User: The target is the bacterial large ribosomal subunit protein uL24, possibly just one domain of it, and the binder is an antibody Fv, numbered sequentially along each chain.

Target: MKVHKGDTVLVISGKDKGAKGKVLQAYPDRNRVLVEGVNRIKKHTAISTTQRGARSGGIVTQEAPIHVSNVMVVDSDGKPTRIGYRVDEETGKRVRISKRNGKDI

Starting binder: VH: EVQLVQSGAEVKKPGDSLKISCKGSGYIFTLFGIGWVRQKPGKGLEWMGIIKTSNGVTRYSPSSLGQVSISVDKSISTAYLQWSSLKASDTAMYYCARFDDDDEEDPFNDFFDYWGQGTLVTVSS VL: QSVLTQPPSVSAAPGQKVTISCSGSNSNIGKFSVSWYQQLPETAPKLLIYENKIQASGIPDRFSGSKSGTSATLGITGLQTGDEADYYCGTRGLVKLTFVFGTGTKVTVL

The two are predicted to dock like this:
């Protein structure tokens, strides 16, 4: 999956179109990503008491995963881009680049 | 801005050779492919072939294989479509288009995002 | 199947909705994403929709795309006289680095 945890992405389709956020988690097996501030839903959680005596849980708002087709990675110039690759001369591994500016992601 | 600028219209006779061009600008040429699409008078779009500009790998449609040659000169960001012997049935509008062939990890990205203005080729006696 | 079948024409009055179908097979639309192209009279094609449903840059939301099984659909709402054009679907062929266009649909604004 071309989108990685820690990437900044722009939402290009769906209800959150136009939003930017950091990828909090990637799910390569389902082609989904969790993006900060995007696709927020209400979730019912059990109310519990922590070891320090604090209460936690109830109804919380949290991000839900979206399909990677709904996002574009934001490059070093702050612009959305499609992803290409270069081969790192030292490691022989593929490194993601911005197809817009040619620089590493 | 991304632009594909094609060479001008051609009027030819059967048997003539011809090489038409497509110059890309406003982007990193070797990070995208170039495809050629023909449109015969009154007909729809017909994919002819593509070239990966980074390595020169080509693919042709069955109707184009052996009939035309696709090539690229990376030093001037230019792709070419070439005939050794034109036929009257080659009369058509020819478009080049930038082909986004993202990679083997995401095969869902194959499409033509920017198009040239077209080169009209007329082949008549 | 190396052919994507579209209706030859559709028509509607200004402000109405039209839909354009694109019928393929398991070896193309069933496996790969669909793109849509608009060709206004006497002009080059331009990309409208890529990856089944994503509007290209500058394309208004009234152009929408979807895919189900081996078929894709382009929707145009709020039909305008400037939408009178030929529309083509396209997708990857079975062999890498190949492509196939649909048969084309002429949209007429009544």

What is the site like?

Reply: It is mostly loop and strand, and rich in positive charge from K2, K17, R82, R94 and K99, with I12, Y85 and I97 offering nonpolar surface. Heavy-chain CDR-H1, the acidic CDR-H3 and light-chain CDR-L2 face it. All structures and binding changes here are computational predictions, not observations. Each trial is compared with the parent, the best design so far.

User: The first trial is heavy-chain E105Y. The glutamate forms a salt bridge with target R94. What happens?

Reply: The variant ranks about level with the parent, which stays. Tyrosine rests against target Y85 and R94, and backbone hydrogen bonds appear from heavy-chain D101 to target K99 and heavy-chain N109 to target R82. These gains may offset the lost charge pair.

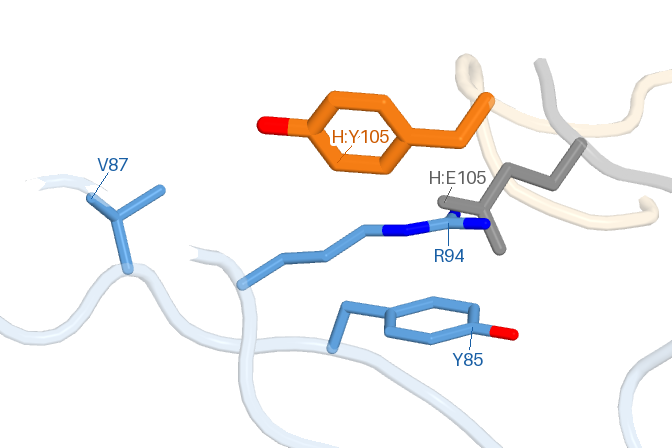
Heavy-chain E105Y beside target Y85 and R94, with the old side chain gray, the new one orange and target residues blue. Each close-up shows one of several predicted models, with close polar atoms joined by dashes; the text follows the consensus of the predictions, so the two can differ.

User: What about heavy-chain N109L, where the asparagine only grazes target R82?

Reply: It is predicted to weaken binding greatly, and no reliable bound arrangement emerges. So light a contact hardly explains that, though a short polar side chain may suit this charged neighborhood or help shape CDR-H3.

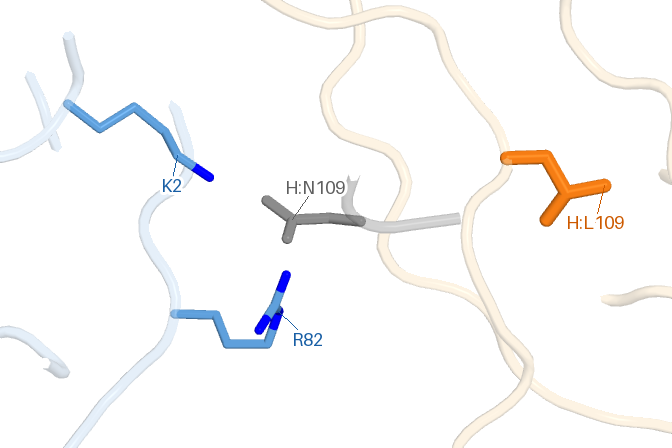
Heavy-chain N109L with target K2 and R82.

User: Next, heavy-chain L31F comes with heavy-chain N109K. L31 lies against target I97 and K99 and makes a backbone hydrogen bond to K99, while N109 brushes R82.

Reply: The pair ranks far lower, with no dependable placement on the target. Phenylalanine could crowd its neighbors and lysine could repel R82, but their effects cannot be separated.

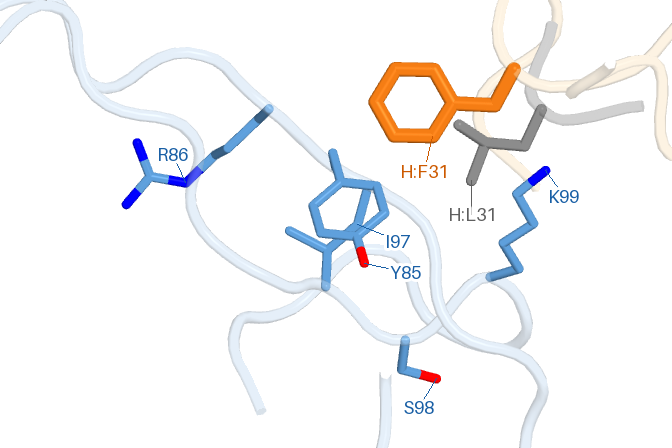
Heavy-chain L31F with target I97, S98 and K99.

User: Light-chain I54 sits against target I12. How does I54N fare?

Reply: It is expected to reduce affinity sharply, and the complex becomes uncertain. A polar amide is probably a poor substitute for hydrocarbon next to the target's isoleucine.

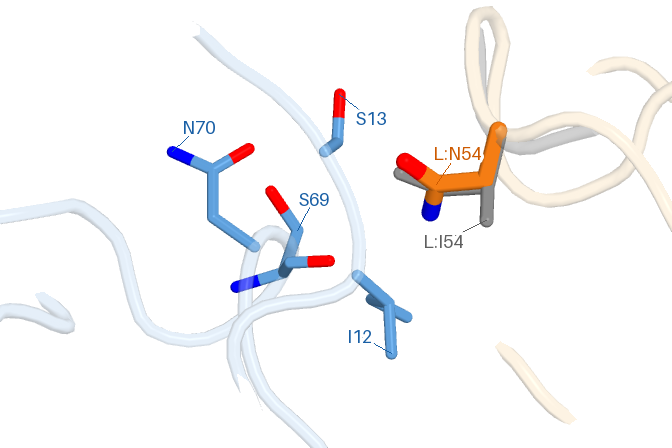
Light-chain I54N with target I12, S13, S69 and N70.

User: And heavy-chain F108P? That phenylalanine has no consistent contact with the target.

Reply: This replacement is superior by the score and becomes the parent. Proline makes no lasting contact either, and heavy-chain L31 loses its backbone hydrogen bond to target K99, so contacts do not explain the gain. Proline restricts the backbone and may hold CDR-H3 in a useful shape.

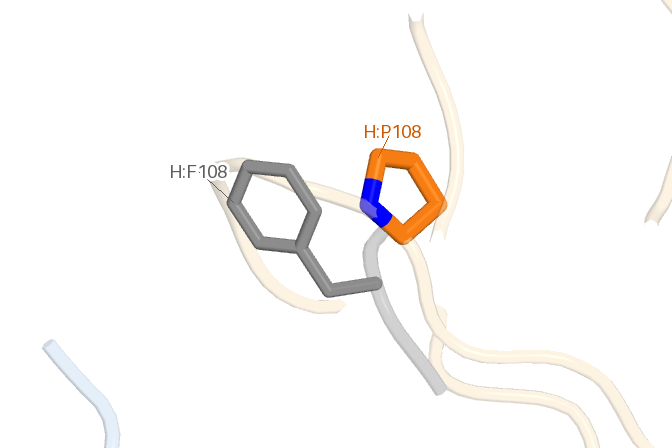
Heavy-chain F108P, with no target residue close enough to draw.

User: In this parent, heavy-chain D101 has a backbone hydrogen bond to target K99. What does D101Q do?

Reply: Predicted binding is much weaker, and the binder has no trustworthy position. A backbone bond could in principle survive a replacement, so the aspartate's charge or short length may matter beside the lysine.

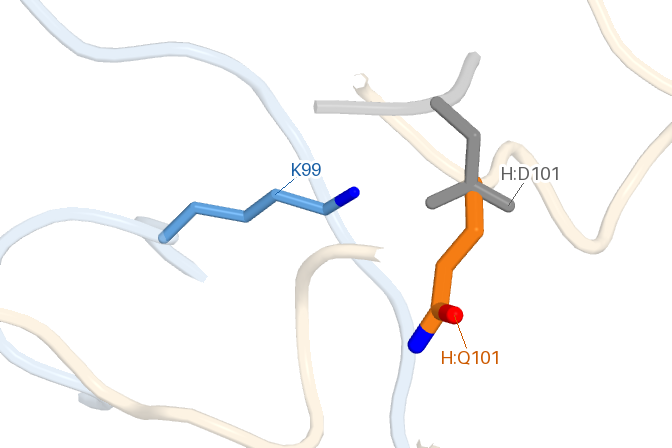
Heavy-chain D101Q with target K99.

User: Its neighbor, heavy-chain D100, presses against target R82 and forms salt bridges with both R82 and K99. What of D100F?

Reply: It is far inferior by the score, with no convincing complex. An uncharged ring cannot keep either salt bridge, which likely removes a central anchor.

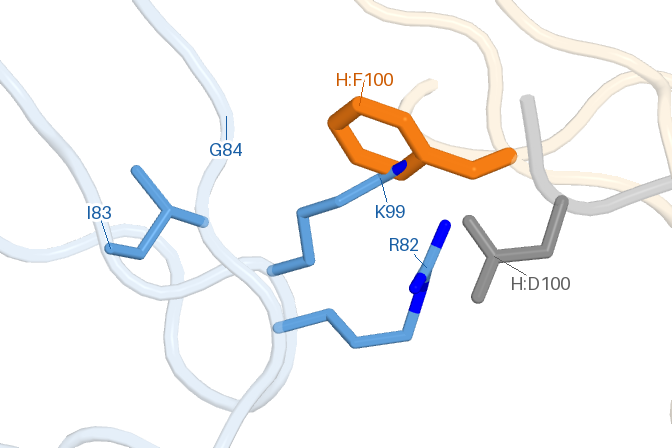
Heavy-chain D100F with target R82 and K99.

User: Now take heavy-chain F32V with heavy-chain D101Y. F32 leans on target K99, the residue D101 reaches through a backbone hydrogen bond.

Reply: Together they are expected to reduce affinity greatly, leaving the binding geometry unresolved. Valine offers the lysine less surface and tyrosine removes a nearby negative charge. Either could be responsible, although D101Q suggests that losing the aspartate may be enough.

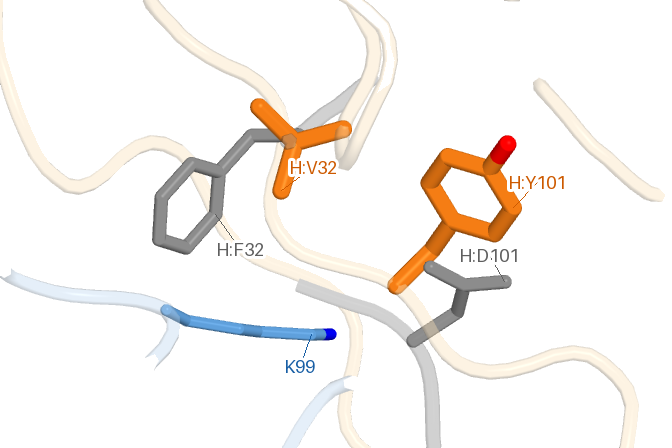
Heavy-chain F32V and D101Y with target K99.

User: Light-chain I54 only skims target I12, S13 and S69 in the current parent. How does I54G compare?

Reply: It ranks much lower and cannot be placed with confidence. Both glycine and asparagine give up a branched nonpolar side chain, so that feature seems to matter more than the light contacts suggest, perhaps also by supporting CDR-L2.

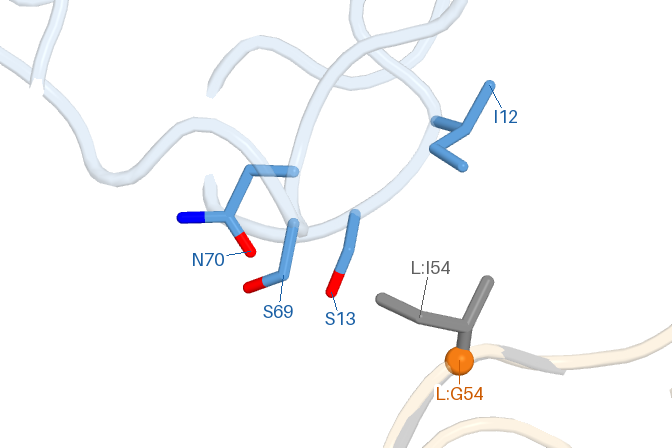
Light-chain I54G with target I12, S13 and S69.

User: Heavy-chain N109 now has a backbone hydrogen bond to target R82. What follows from N109Y?

Reply: The replacement is predicted to weaken binding severely, with no credible docked structure. Like leucine, tyrosine is bulkier and less polar than asparagine, which may fit badly beside R82.

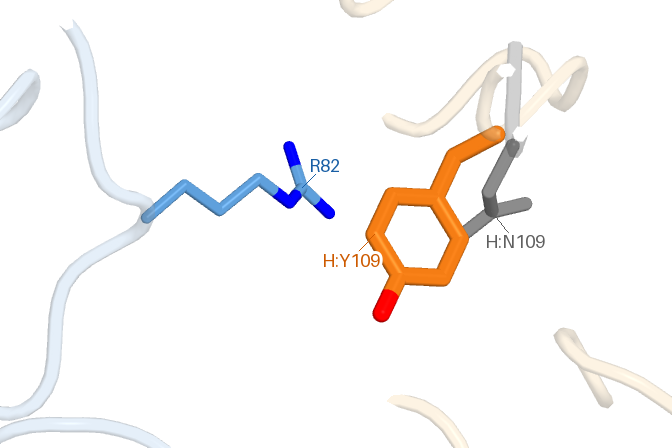
Heavy-chain N109Y with target R82.

User: What about heavy-chain D102E, where the aspartate makes a salt bridge with target K2?

Reply: Expected affinity is essentially unchanged, so the parent stays. Glutamate pairs with both K2 and R82, and light-chain Q55 gains a hydrogen bond to target K17. Either acid appears adequate, and extra contacts need not bring an advantage.

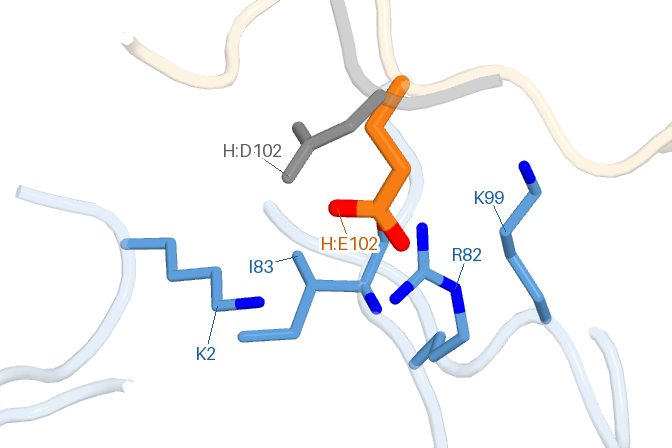
Heavy-chain D102E with target K2 and R82.

User: Heavy-chain I28 nestles against target N101. How does I28V do?

Reply: It ties with the parent, more or less, and is not carried forward. Valine just reaches target N101 and G102, and the hydrogen bond from light-chain Q55 to target K17 appears here too. Close packing at this spot probably contributes little.

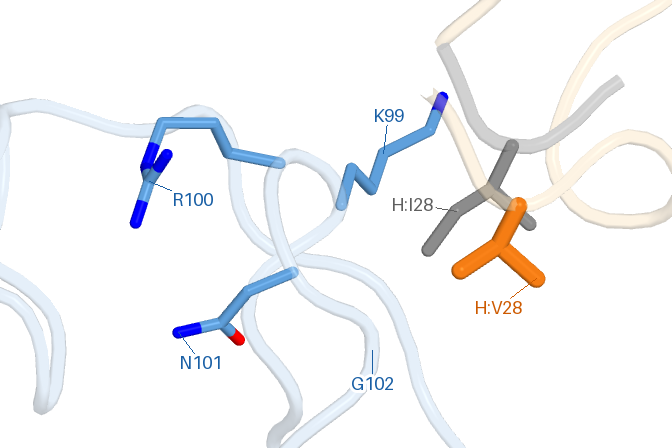
Heavy-chain I28V with target N101 and G102.

User: Light-chain E51 starts out in a salt bridge with target R82, but in this parent it only brushes R82 and S69. What does E51S give?

Reply: It is expected to enhance affinity and becomes the parent. Serine has no persistent target contact, so the cause is unclear. A poorly paired glutamate may cost more to strip of water than it returns.

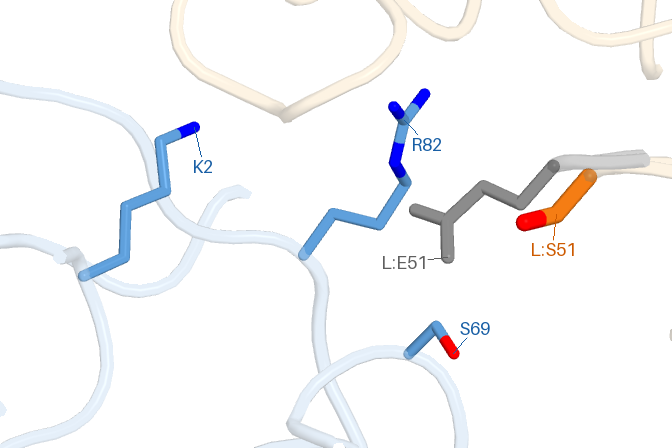
Light-chain E51S with target S69 and R82.

User: Next is heavy-chain E104D. The glutamate lies against target Y85 and forms a salt bridge with R94.

Reply: By the score it is neither superior nor inferior to any real degree, and the parent stays. Aspartate keeps the R94 bridge but loses Y85, while heavy-chain D101 regains its backbone hydrogen bond to target K99. Charge seems to matter more than reach here.

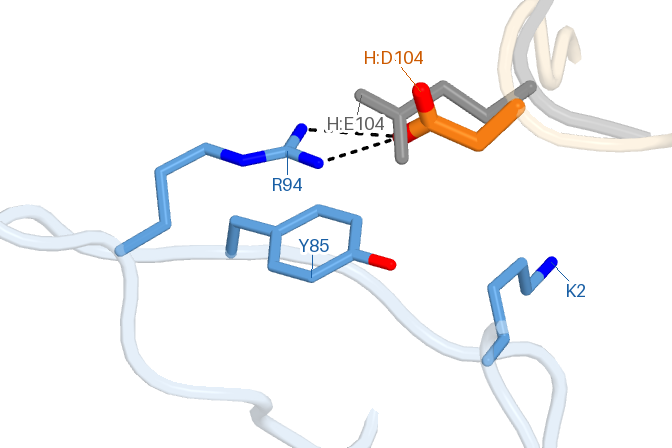
Heavy-chain E104D with target Y85 and R94.

User: How about heavy-chain N109D with light-chain Y50R? N109 has its backbone hydrogen bond to target R82, and the framework residue Y50 makes glancing contact with target M72.

Reply: The pair is predicted to strengthen binding and becomes the parent. D109 keeps the backbone bond and adds a salt bridge to R82, whereas R50 puts a like charge near that arginine. Heavy-chain D101 recovers its backbone bond to target K99, and heavy-chain E105 loses a salt bridge it has with R82 in the previous parent. Aspartate plausibly helps by staying short and polar while adding a complementary charge, but neither replacement is tested alone.

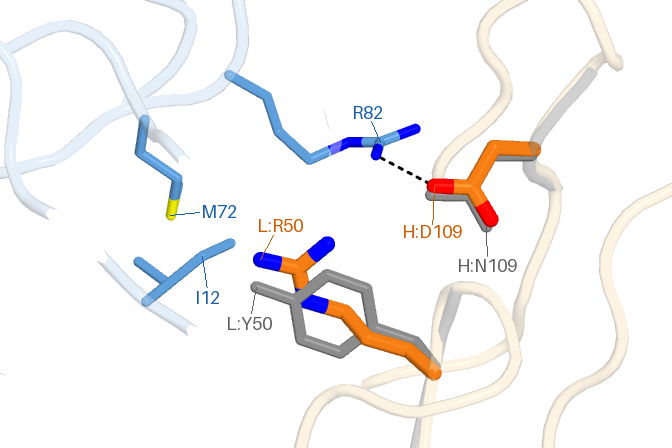
Heavy-chain N109D and light-chain Y50R with target M72 and R82.

User: And heavy-chain E104R with heavy-chain D109Y? E104 touches target K2 and Y85 and pairs with R94, while D109 holds R82 by a salt bridge and a backbone hydrogen bond.

Reply: This variant ranks far lower, without a reliable bound structure. It removes two acids and brings a positive charge to a basic surface. Tyrosine at heavy-chain 109 also fares badly alone, so the arginine's share is unknown.

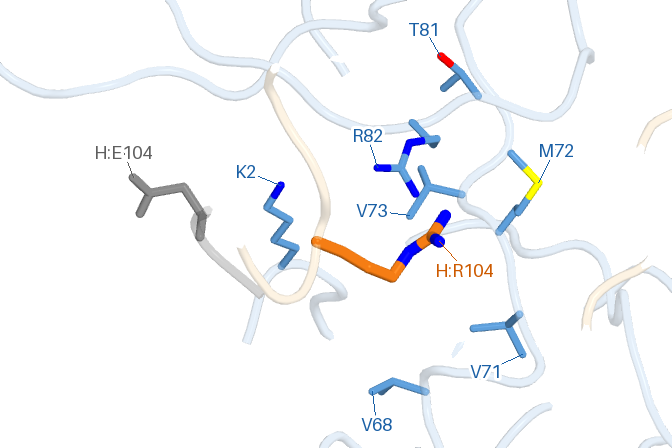
Heavy-chain E104R with target K2, M72 and R82.

User: Which design is best overall?

Reply: The one carrying heavy-chain F108P and N109D with light-chain Y50R and E51S. It ranks far higher than the start, although its predicted interface is only moderately confident.

Final binder: VH: EVQLVQSGAEVKKPGDSLKISCKGSGYIFTLFGIGWVRQKPGKGLEWMGIIKTSNGVTRYSPSSLGQVSISVDKSISTAYLQWSSLKASDTAMYYCARFDDDDEEDPPDDFFDYWGQGTLVTVSS VL: QSVLTQPPSVSAAPGQKVTISCSGSNSNIGKFSVSWYQQLPETAPKLLIRSNKIQASGIPDRFSGSKSGTSATLGITGLQTGDEADYYCGTRGLVKLTFVFGTGTKVTVL

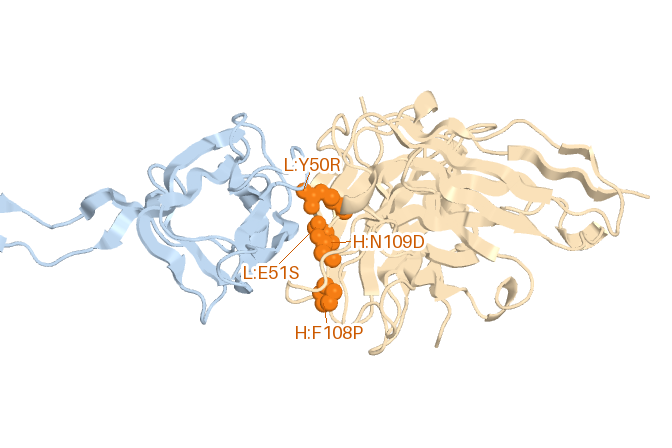
The whole final complex, with the target pale blue, the binder pale orange and side chains that differ from the start as orange spheres.

User: What does this target want from a binder?

Reply: The predictions favor an acidic CDR-H3 facing the target's lysines and arginines. Heavy-chain D100 bridges target R82 and K99, with heavy-chain D101 beside K99. Either acid serves at heavy-chain 102, facing K2, and 104, facing R94. Heavy-chain 109 suits a short polar residue, with aspartate in the best design, and proline is favored at 108, possibly for loop shape. Heavy-chain 28 tolerates valine, and 105 tolerates tyrosine.

Nonpolar contacts surround these charges: heavy-chain L31 and F32 on target K99, heavy-chain F111 on R82, and light-chain I54 on I12, though among these only I54 is tested alone. Serine is preferred to glutamate at light-chain 51, so not every acid helps, and the separate value of light-chain R50 is unknown.

The predictions argue against trading away the aspartates at heavy-chain 100 and 101, putting bulky residues at heavy-chain 109, or making light-chain 54 polar or tiny.